# Interface changes in a minibinder against archaeal ribosomal protein uL23

Target, large ribosomal subunit protein uL23: MNPSEVLKYPVSTEKAIRMMESQNKLVFIVDKKSKKADVKKAFEKAFQVKVMEVKTAISPAGIKRAYIKLSPETPALDIATQLGMM

Starting binder, 73 residues: MEELKKIAEKYIGKKEAEEAVKEAEKKYKKAKEFAKKLNLPPSEDGAQIFLLVVEEMYGPEAAYKIKKDIENQ

The predicted pose of the binder on its target:
Amino acid sequence: MNPSEVLKYPVSTEKAIRMMESQNKLVFIVDKKSKKADVKKAFEKAFQVKVMEVKTAISPAGIKRAYIKLSPETPALDIATQLGMM
Amino acid sequence: MEELKKIAEKYIGKKEAEEAVKEAEKKYKKAKEFAKKLNLPPSEDGAQIFLLVVEEMYGPEAAYKIKKDIENQ
């Protein structure tokens, strides 16, 4: 899948921010058709970082969220600052 | 977003729908900024962003009902 078609935009809810701080995770809205592997590849390419794990969930409204855990050497808050989330 | 606001008012009320529109407009701008930073074409789906905002602010049931009404238009 084309990386530009995978990642849509970050989520900056209060829960998402707490995950950044406590679990080194970022939450993104992703294409519904994307797989965990697509998200990992797209994110690693876009930010040139190592992703440790991706989990996904689709809400009743049909919105797919990806929960992206980063390598400890890359604080999620640093990526969030780069994106203007904080 | 005026049409989405009118549909949403049936399920969450006028004040809540207006707040959801304001928040959706903010996310729309952030989505454009995100795409620009990564040198990507804008992936803008106004209805999807609005439903995301409703889900986050007022819960998944409200978002689902609004989505179904939109699909029946």

## The site

The site centred on the target's strands. Binder Phe34, on helix 2, lay among target Lys8, Tyr9, Pro10, Phe28 and Leu83, and the following loop passed target Ser4. Helix 3 covered target Ile63 and paired two glutamates with target Arg65, while helix 4 met the target's Pro60–Ala61 loop.

Every structure and effect on binding described here came from computation, not experiment. Each variant was built on the best design so far, called the current lead.

## The connecting loop and helix 4

In models of the complex, the S43Q and P60E variant bound far more favorably than the starting design and became the current lead. In the loop, Ser43 had only grazed target Lys8, whereas the longer Gln43 lay against target Tyr9. Binder position 60 kept touching target Pro60. Either change could have driven the gain.

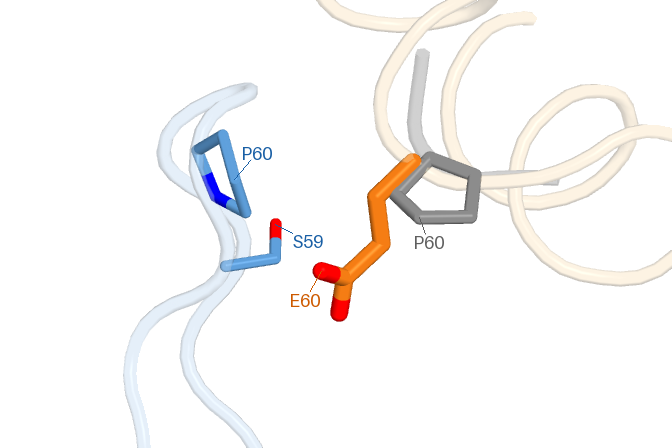
P60E beside target Ser59 and Pro60, with the old side chain gray, the new one orange and target residues blue. The close-ups each come from a single predicted structure, whose polar contacts are dashed; the text counts only contacts that most of the models share.

Computed against the current lead, E60V with K67L was negative for binding. Val60 still met target Pro60. Leu67 removed a positive charge near target Lys32 but lost the hydrogen bond to the backbone of target Ala61, which may have mattered more.

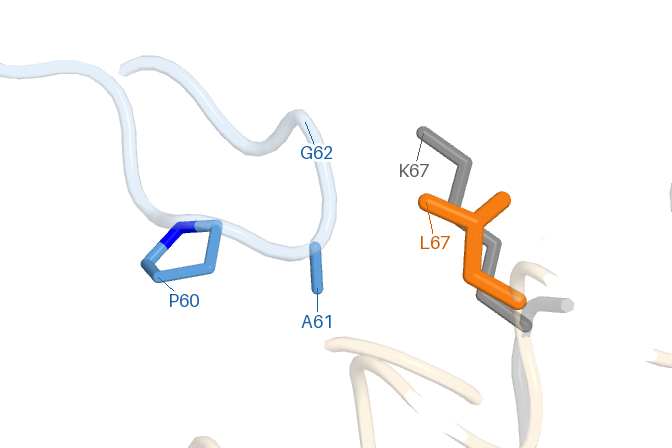
K67L beside target Pro60, Ala61 and Gly62.

## Helix 3 and the Phe34 pocket

With E55P and E56A in place, predicted binding fell sharply. Glu55 had formed a hydrogen bond with target Ser59 and a salt bridge with target Arg65, and Glu56 had rested on target Thr13. The variant could not be placed reliably, plausibly because both acids were gone and proline disrupts helices.

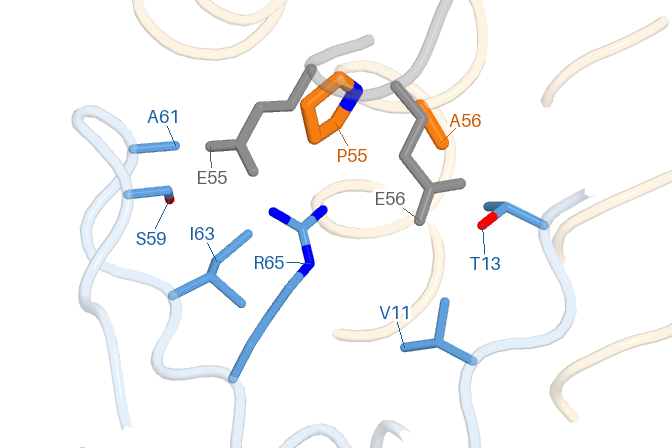
E55P and E56A near target Thr13, Ser59 and Arg65.

For Q48L with E56H, the modelled consequence was a large loss of binding. Leu48 met target Ile63 more fully than glutamine had, but His56 barely reached target Thr13, and binder Gln43 and Ile49 both left target Tyr9. Removing an acid near target Arg65 may have contributed.

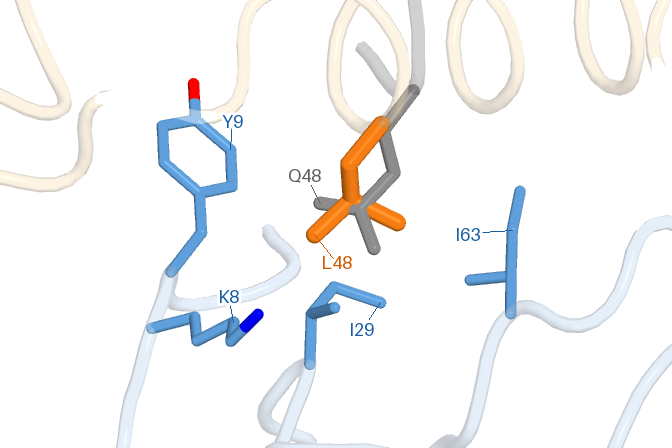
Q48L among target Lys8, Tyr9, Ile29 and Ile63.

F34Y with Y64K read as a predicted loss for binding. Tyr34 gave up phenylalanine's contacts with target Lys8 and Phe28, suggesting that the added hydroxyl suited this largely nonpolar pocket poorly. Lys64 stayed on target Pro60 but offered it no aromatic face.

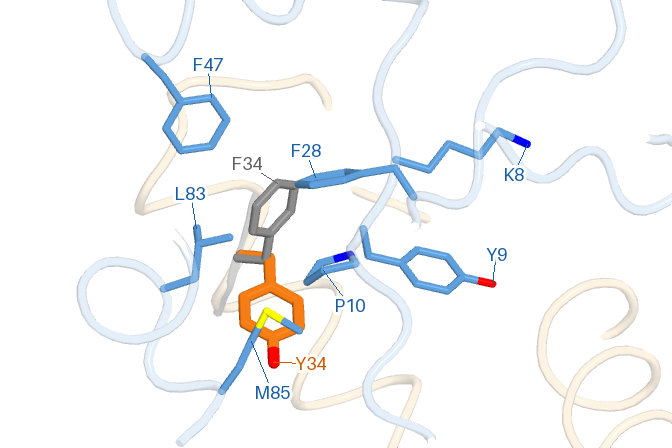
F34Y among target Tyr9, Pro10, Phe28 and Leu83.

The A47V and L52A variant gained predicted affinity and became the current lead. Position 47 made no steady target contact before or after. Leu52 had pressed on target Tyr9, Ile29 and Ile63, while alanine only skimmed that surface. Binder Gln48 and Glu55 now reached target Ile63, so the smaller residue perhaps let helix 3 settle differently.

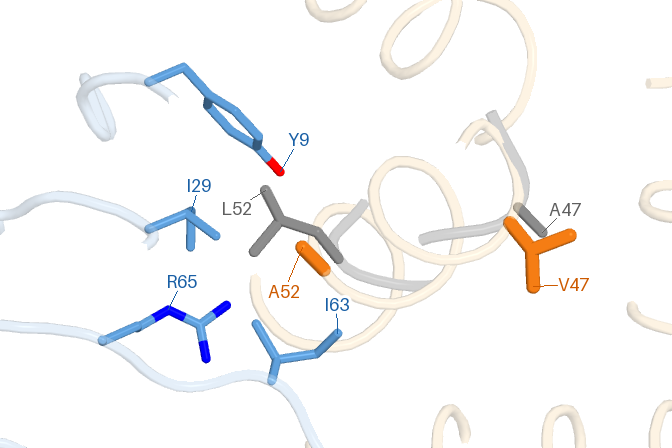
L52A and A47V with target Tyr9, Ile29, Ile63 and Arg65.

In the modelled complex, the L38I and Q48T variant bound less favorably than the current lead. Ile38 kept the contact with target Phe47, and Thr48 that with target Ile63. Binder Gln43 shifted from target Tyr9 to target Lys8, which also gained a salt bridge from binder Asp45. These contacts did not explain the loss.

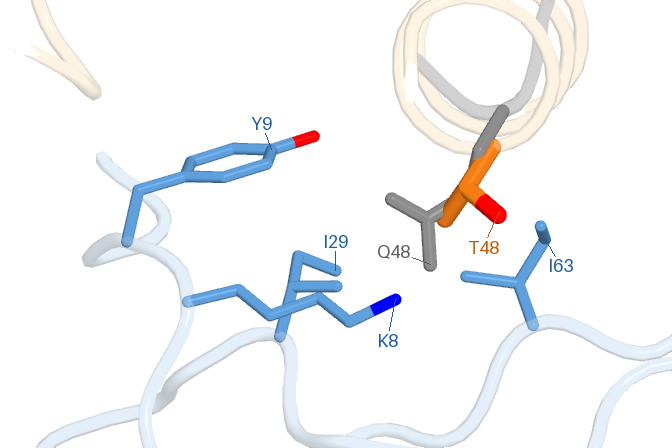
Q48T among target Lys8, Tyr9, Ile29 and Ile63.

Compared with the current lead, Q43S, E60P and Y64E together were computed to be strongly negative for binding. The first two restored starting residues, and Ser43 lost hold of target Tyr9. Glu64 scarcely reached target Pro60, where tyrosine had rested. Binder Phe34 also left target Lys8, Tyr9 and Pro10, suggesting that the whole binder had shifted.

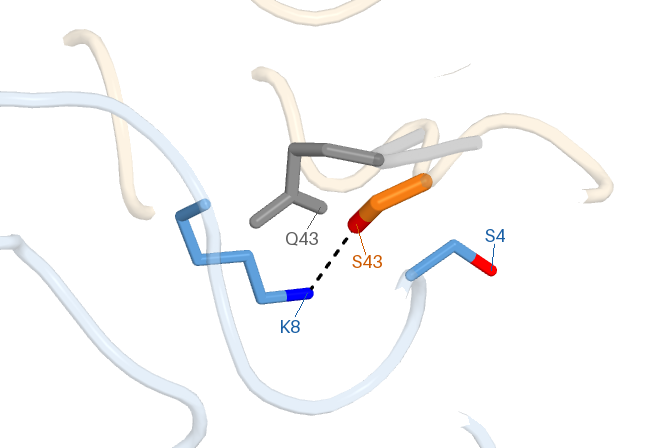
Q43S near target Ser4 and Lys8, with the old binder laid onto the new pose.

With Q48R and E60R in place, modelled binding dropped steeply, and no dependable complex emerged. Gln48 had touched target Ile63, and Glu60 target Pro60. Two bulky cations were probably a poor match for a surface already bearing target Lys8, Lys32 and Arg65.

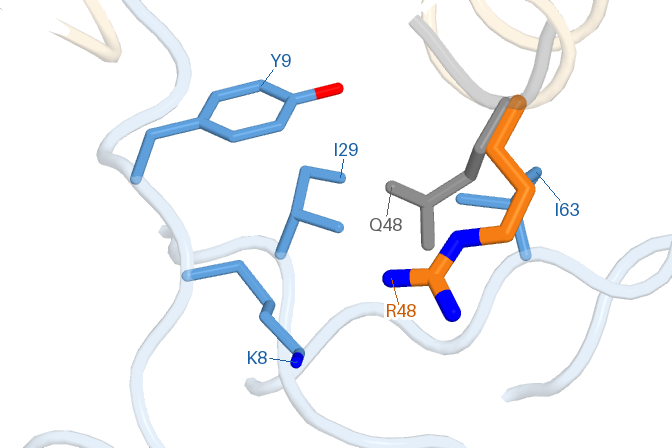
Q48R among target Lys8, Tyr9, Ile29 and Ile63.

## The loop and its flanking helices

The predicted consequence of L40V, E44A and Q48T was a gain in binding, and this variant became the current lead. Val40 stayed on target Ser4, while Thr48 eased away from target Ile63. Ala44 settled against target Tyr9, whereas glutamate had found no steady partner. That small nonpolar contact may have helped, though no change was tested alone.

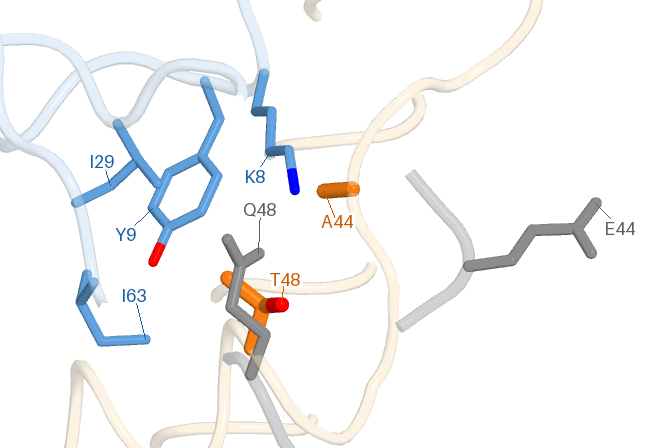
Q48T and E44A with target Lys8, Tyr9, Ile29 and Ile63.

L38I with L51F amounted to a predicted gain for binding, and both changes were carried forward. Ile38 still touched target Ala46 and Phe47, and Phe51 still touched target Ile63, perhaps covering it better with its broad ring. L38I had earlier appeared in a losing variant, so its own contribution remained unclear.

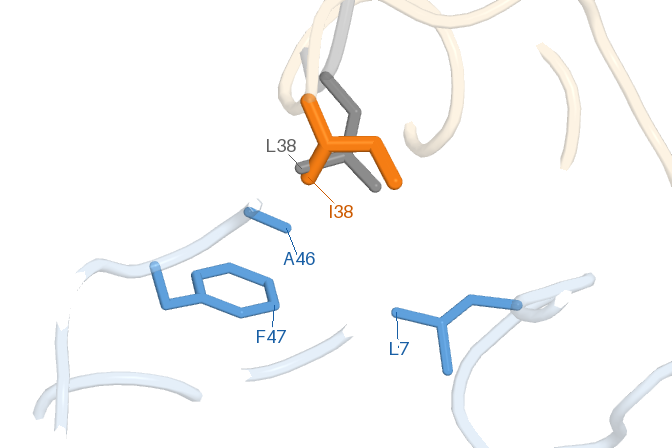
L38I beside target Leu7, Ala46 and Phe47.

The Q43Y and E60V variant lost much of its predicted affinity. Gln43 had hydrogen-bonded to the backbone of target Ser4; tyrosine instead bonded to target Asp31 and the backbone of target Glu5. Val60 barely reached target Pro60. The new bonds apparently did not make up for what the two old residues had supplied.

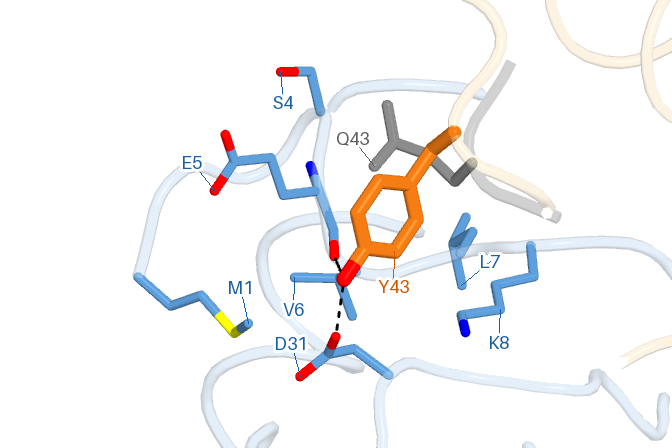
Q43Y near target Ser4, Glu5, Lys8 and Asp31.

## The pocket and the surrounding contacts

When modelled with the target, the F34S and E56I variant bound far less favorably than the current lead and had no trustworthy placement. Phe34 had touched target Leu7 through Pro10, Phe28 and Leu83, a pocket that small, polar serine was unlikely to fill. Isoleucine could not replace the salt bridge from Glu56 to target Arg65.

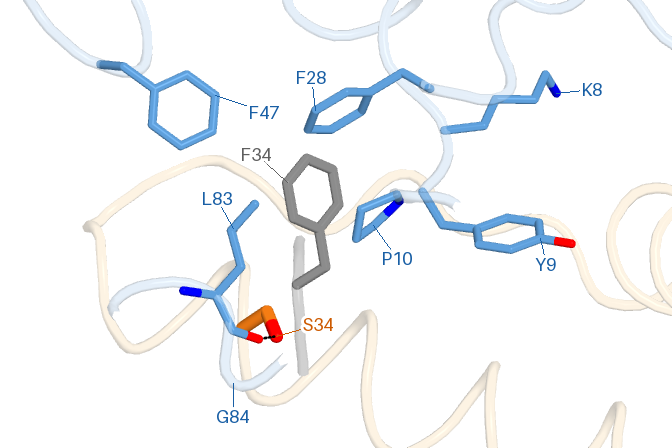
F34S among target Tyr9, Pro10, Phe28 and Leu83.

Computed against the current lead, Q43H with E60D came out negative for binding. His43 bonded to the backbone of target Glu5 and Leu7 but, like tyrosine, abandoned target Ser4. Asp60 kept both its charge and its contact with target Pro60. Flexible glutamine may have fitted this stretch better than a ring.

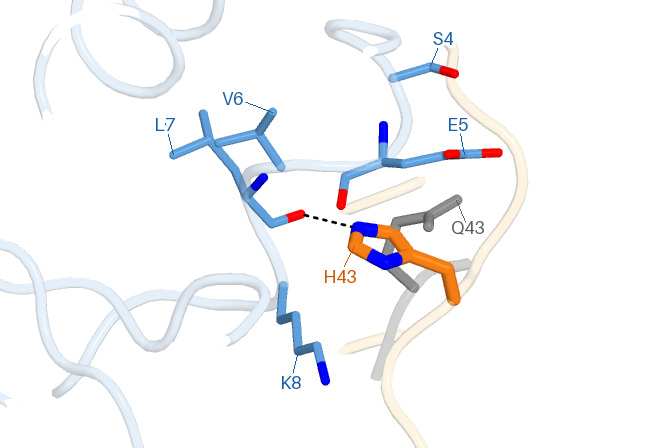
Q43H alongside target Ser4 through Lys8.

With F34A, E60R and K67R in place, expected binding fell sharply, and the binder's position became uncertain. Alanine probably left the pocket largely empty. The arginines also replaced residues that had held target Pro60 and Ala61, so the loss could not be assigned to one change.

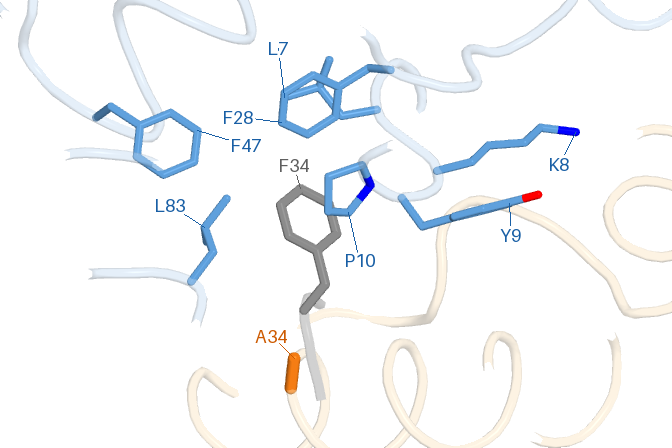
F34A near target Tyr9, Phe28 and Leu83, with the variant laid onto the earlier design's pose.

For P41A with A52I, the computed consequence was a loss of binding. Ala41 gave up proline's faint contact with target Ser4. Ile52 pressed on target Ile29 and Ile63, but binder Gln43 left target Ser4 and binder Ile49 left target Tyr9. As with leucine, bulk at position 52 seemed to cost contacts elsewhere.

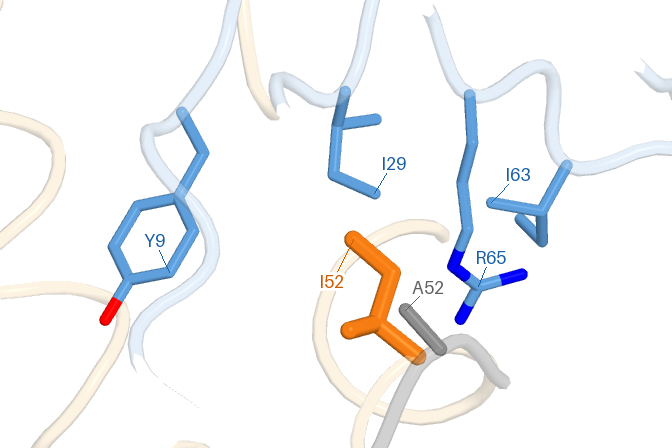
A52I among target Tyr9, Ile29, Ile63 and Arg65.

V40Y with Y64V read as a large predicted loss for binding. Tyr40 reached beyond target Ser4 to target Pro3 and Ala46, and Val64 touched target Ala61 as well as Pro60. The wider contacts did not explain the result, although every variant lacking the Tyr64 ring up to this point had fared poorly.

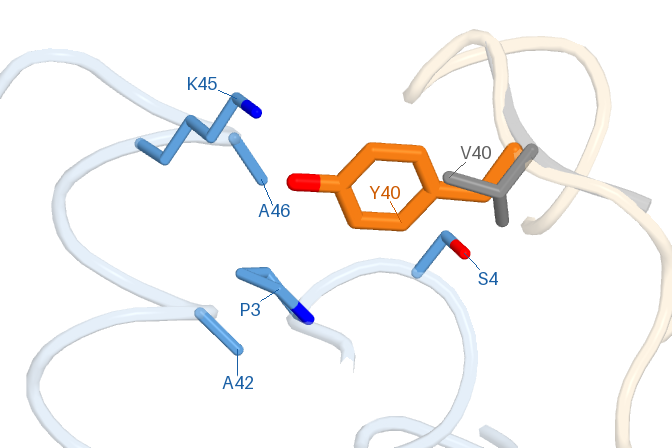
V40Y near target Pro3, Ser4 and Ala46.

The F34L and Y64I variant lost a great deal of predicted affinity. Leu34 retained only target Tyr9 and Phe28, and binder Lys37 lost its hydrogen bond to the backbone of target Leu83. Ile64 stayed on target Pro60. Hydrophobicity alone appeared insufficient at one or both aromatic positions.

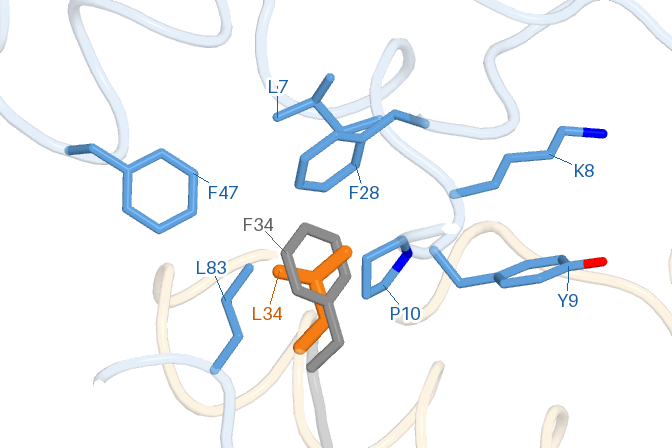
F34L among target Tyr9, Pro10, Phe28 and Leu83.

## The whole interface

The best design carried L38I, L40V, S43Q, E44A, A47V, Q48T, L51F, L52A and P60E. It was predicted to bind far better than the start, through a confidently modelled interface.

Final binder: MEELKKIAEKYIGKKEAEEAVKEAEKKYKKAKEFAKKINVPPQADGVTIFFAVVEEMYGEEAAYKIKKDIENQ

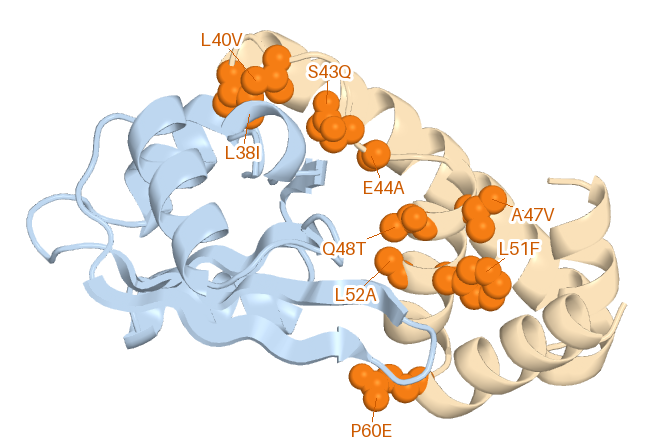
The final complex, with the target pale blue, the binder pale orange and side chains that differ from the start as orange spheres.

Because changes came in groups, the preferences at single positions are inferences. The predictions favored phenylalanine at binder position 34, in the pocket around target Tyr9 and Phe28, and glutamates at 55 and 56, facing target Arg65. On helix 4 they favored Glu60 and aromatic Tyr64 against target Pro60, with Lys67 bonding to the backbone of target Ala61. Between these anchors, they preferred flexible, polar Gln43, compact residues at 40, 44 and 52, and nonpolar side chains at 38 and 51, covering target Phe47 and Ile63 respectively.

The predictions disfavored replacing Phe34 or Tyr64, removing the helix 3 acids or putting proline there, adding arginines near the target's basic residues, and placing rings at 40 or 43 or bulk at 52.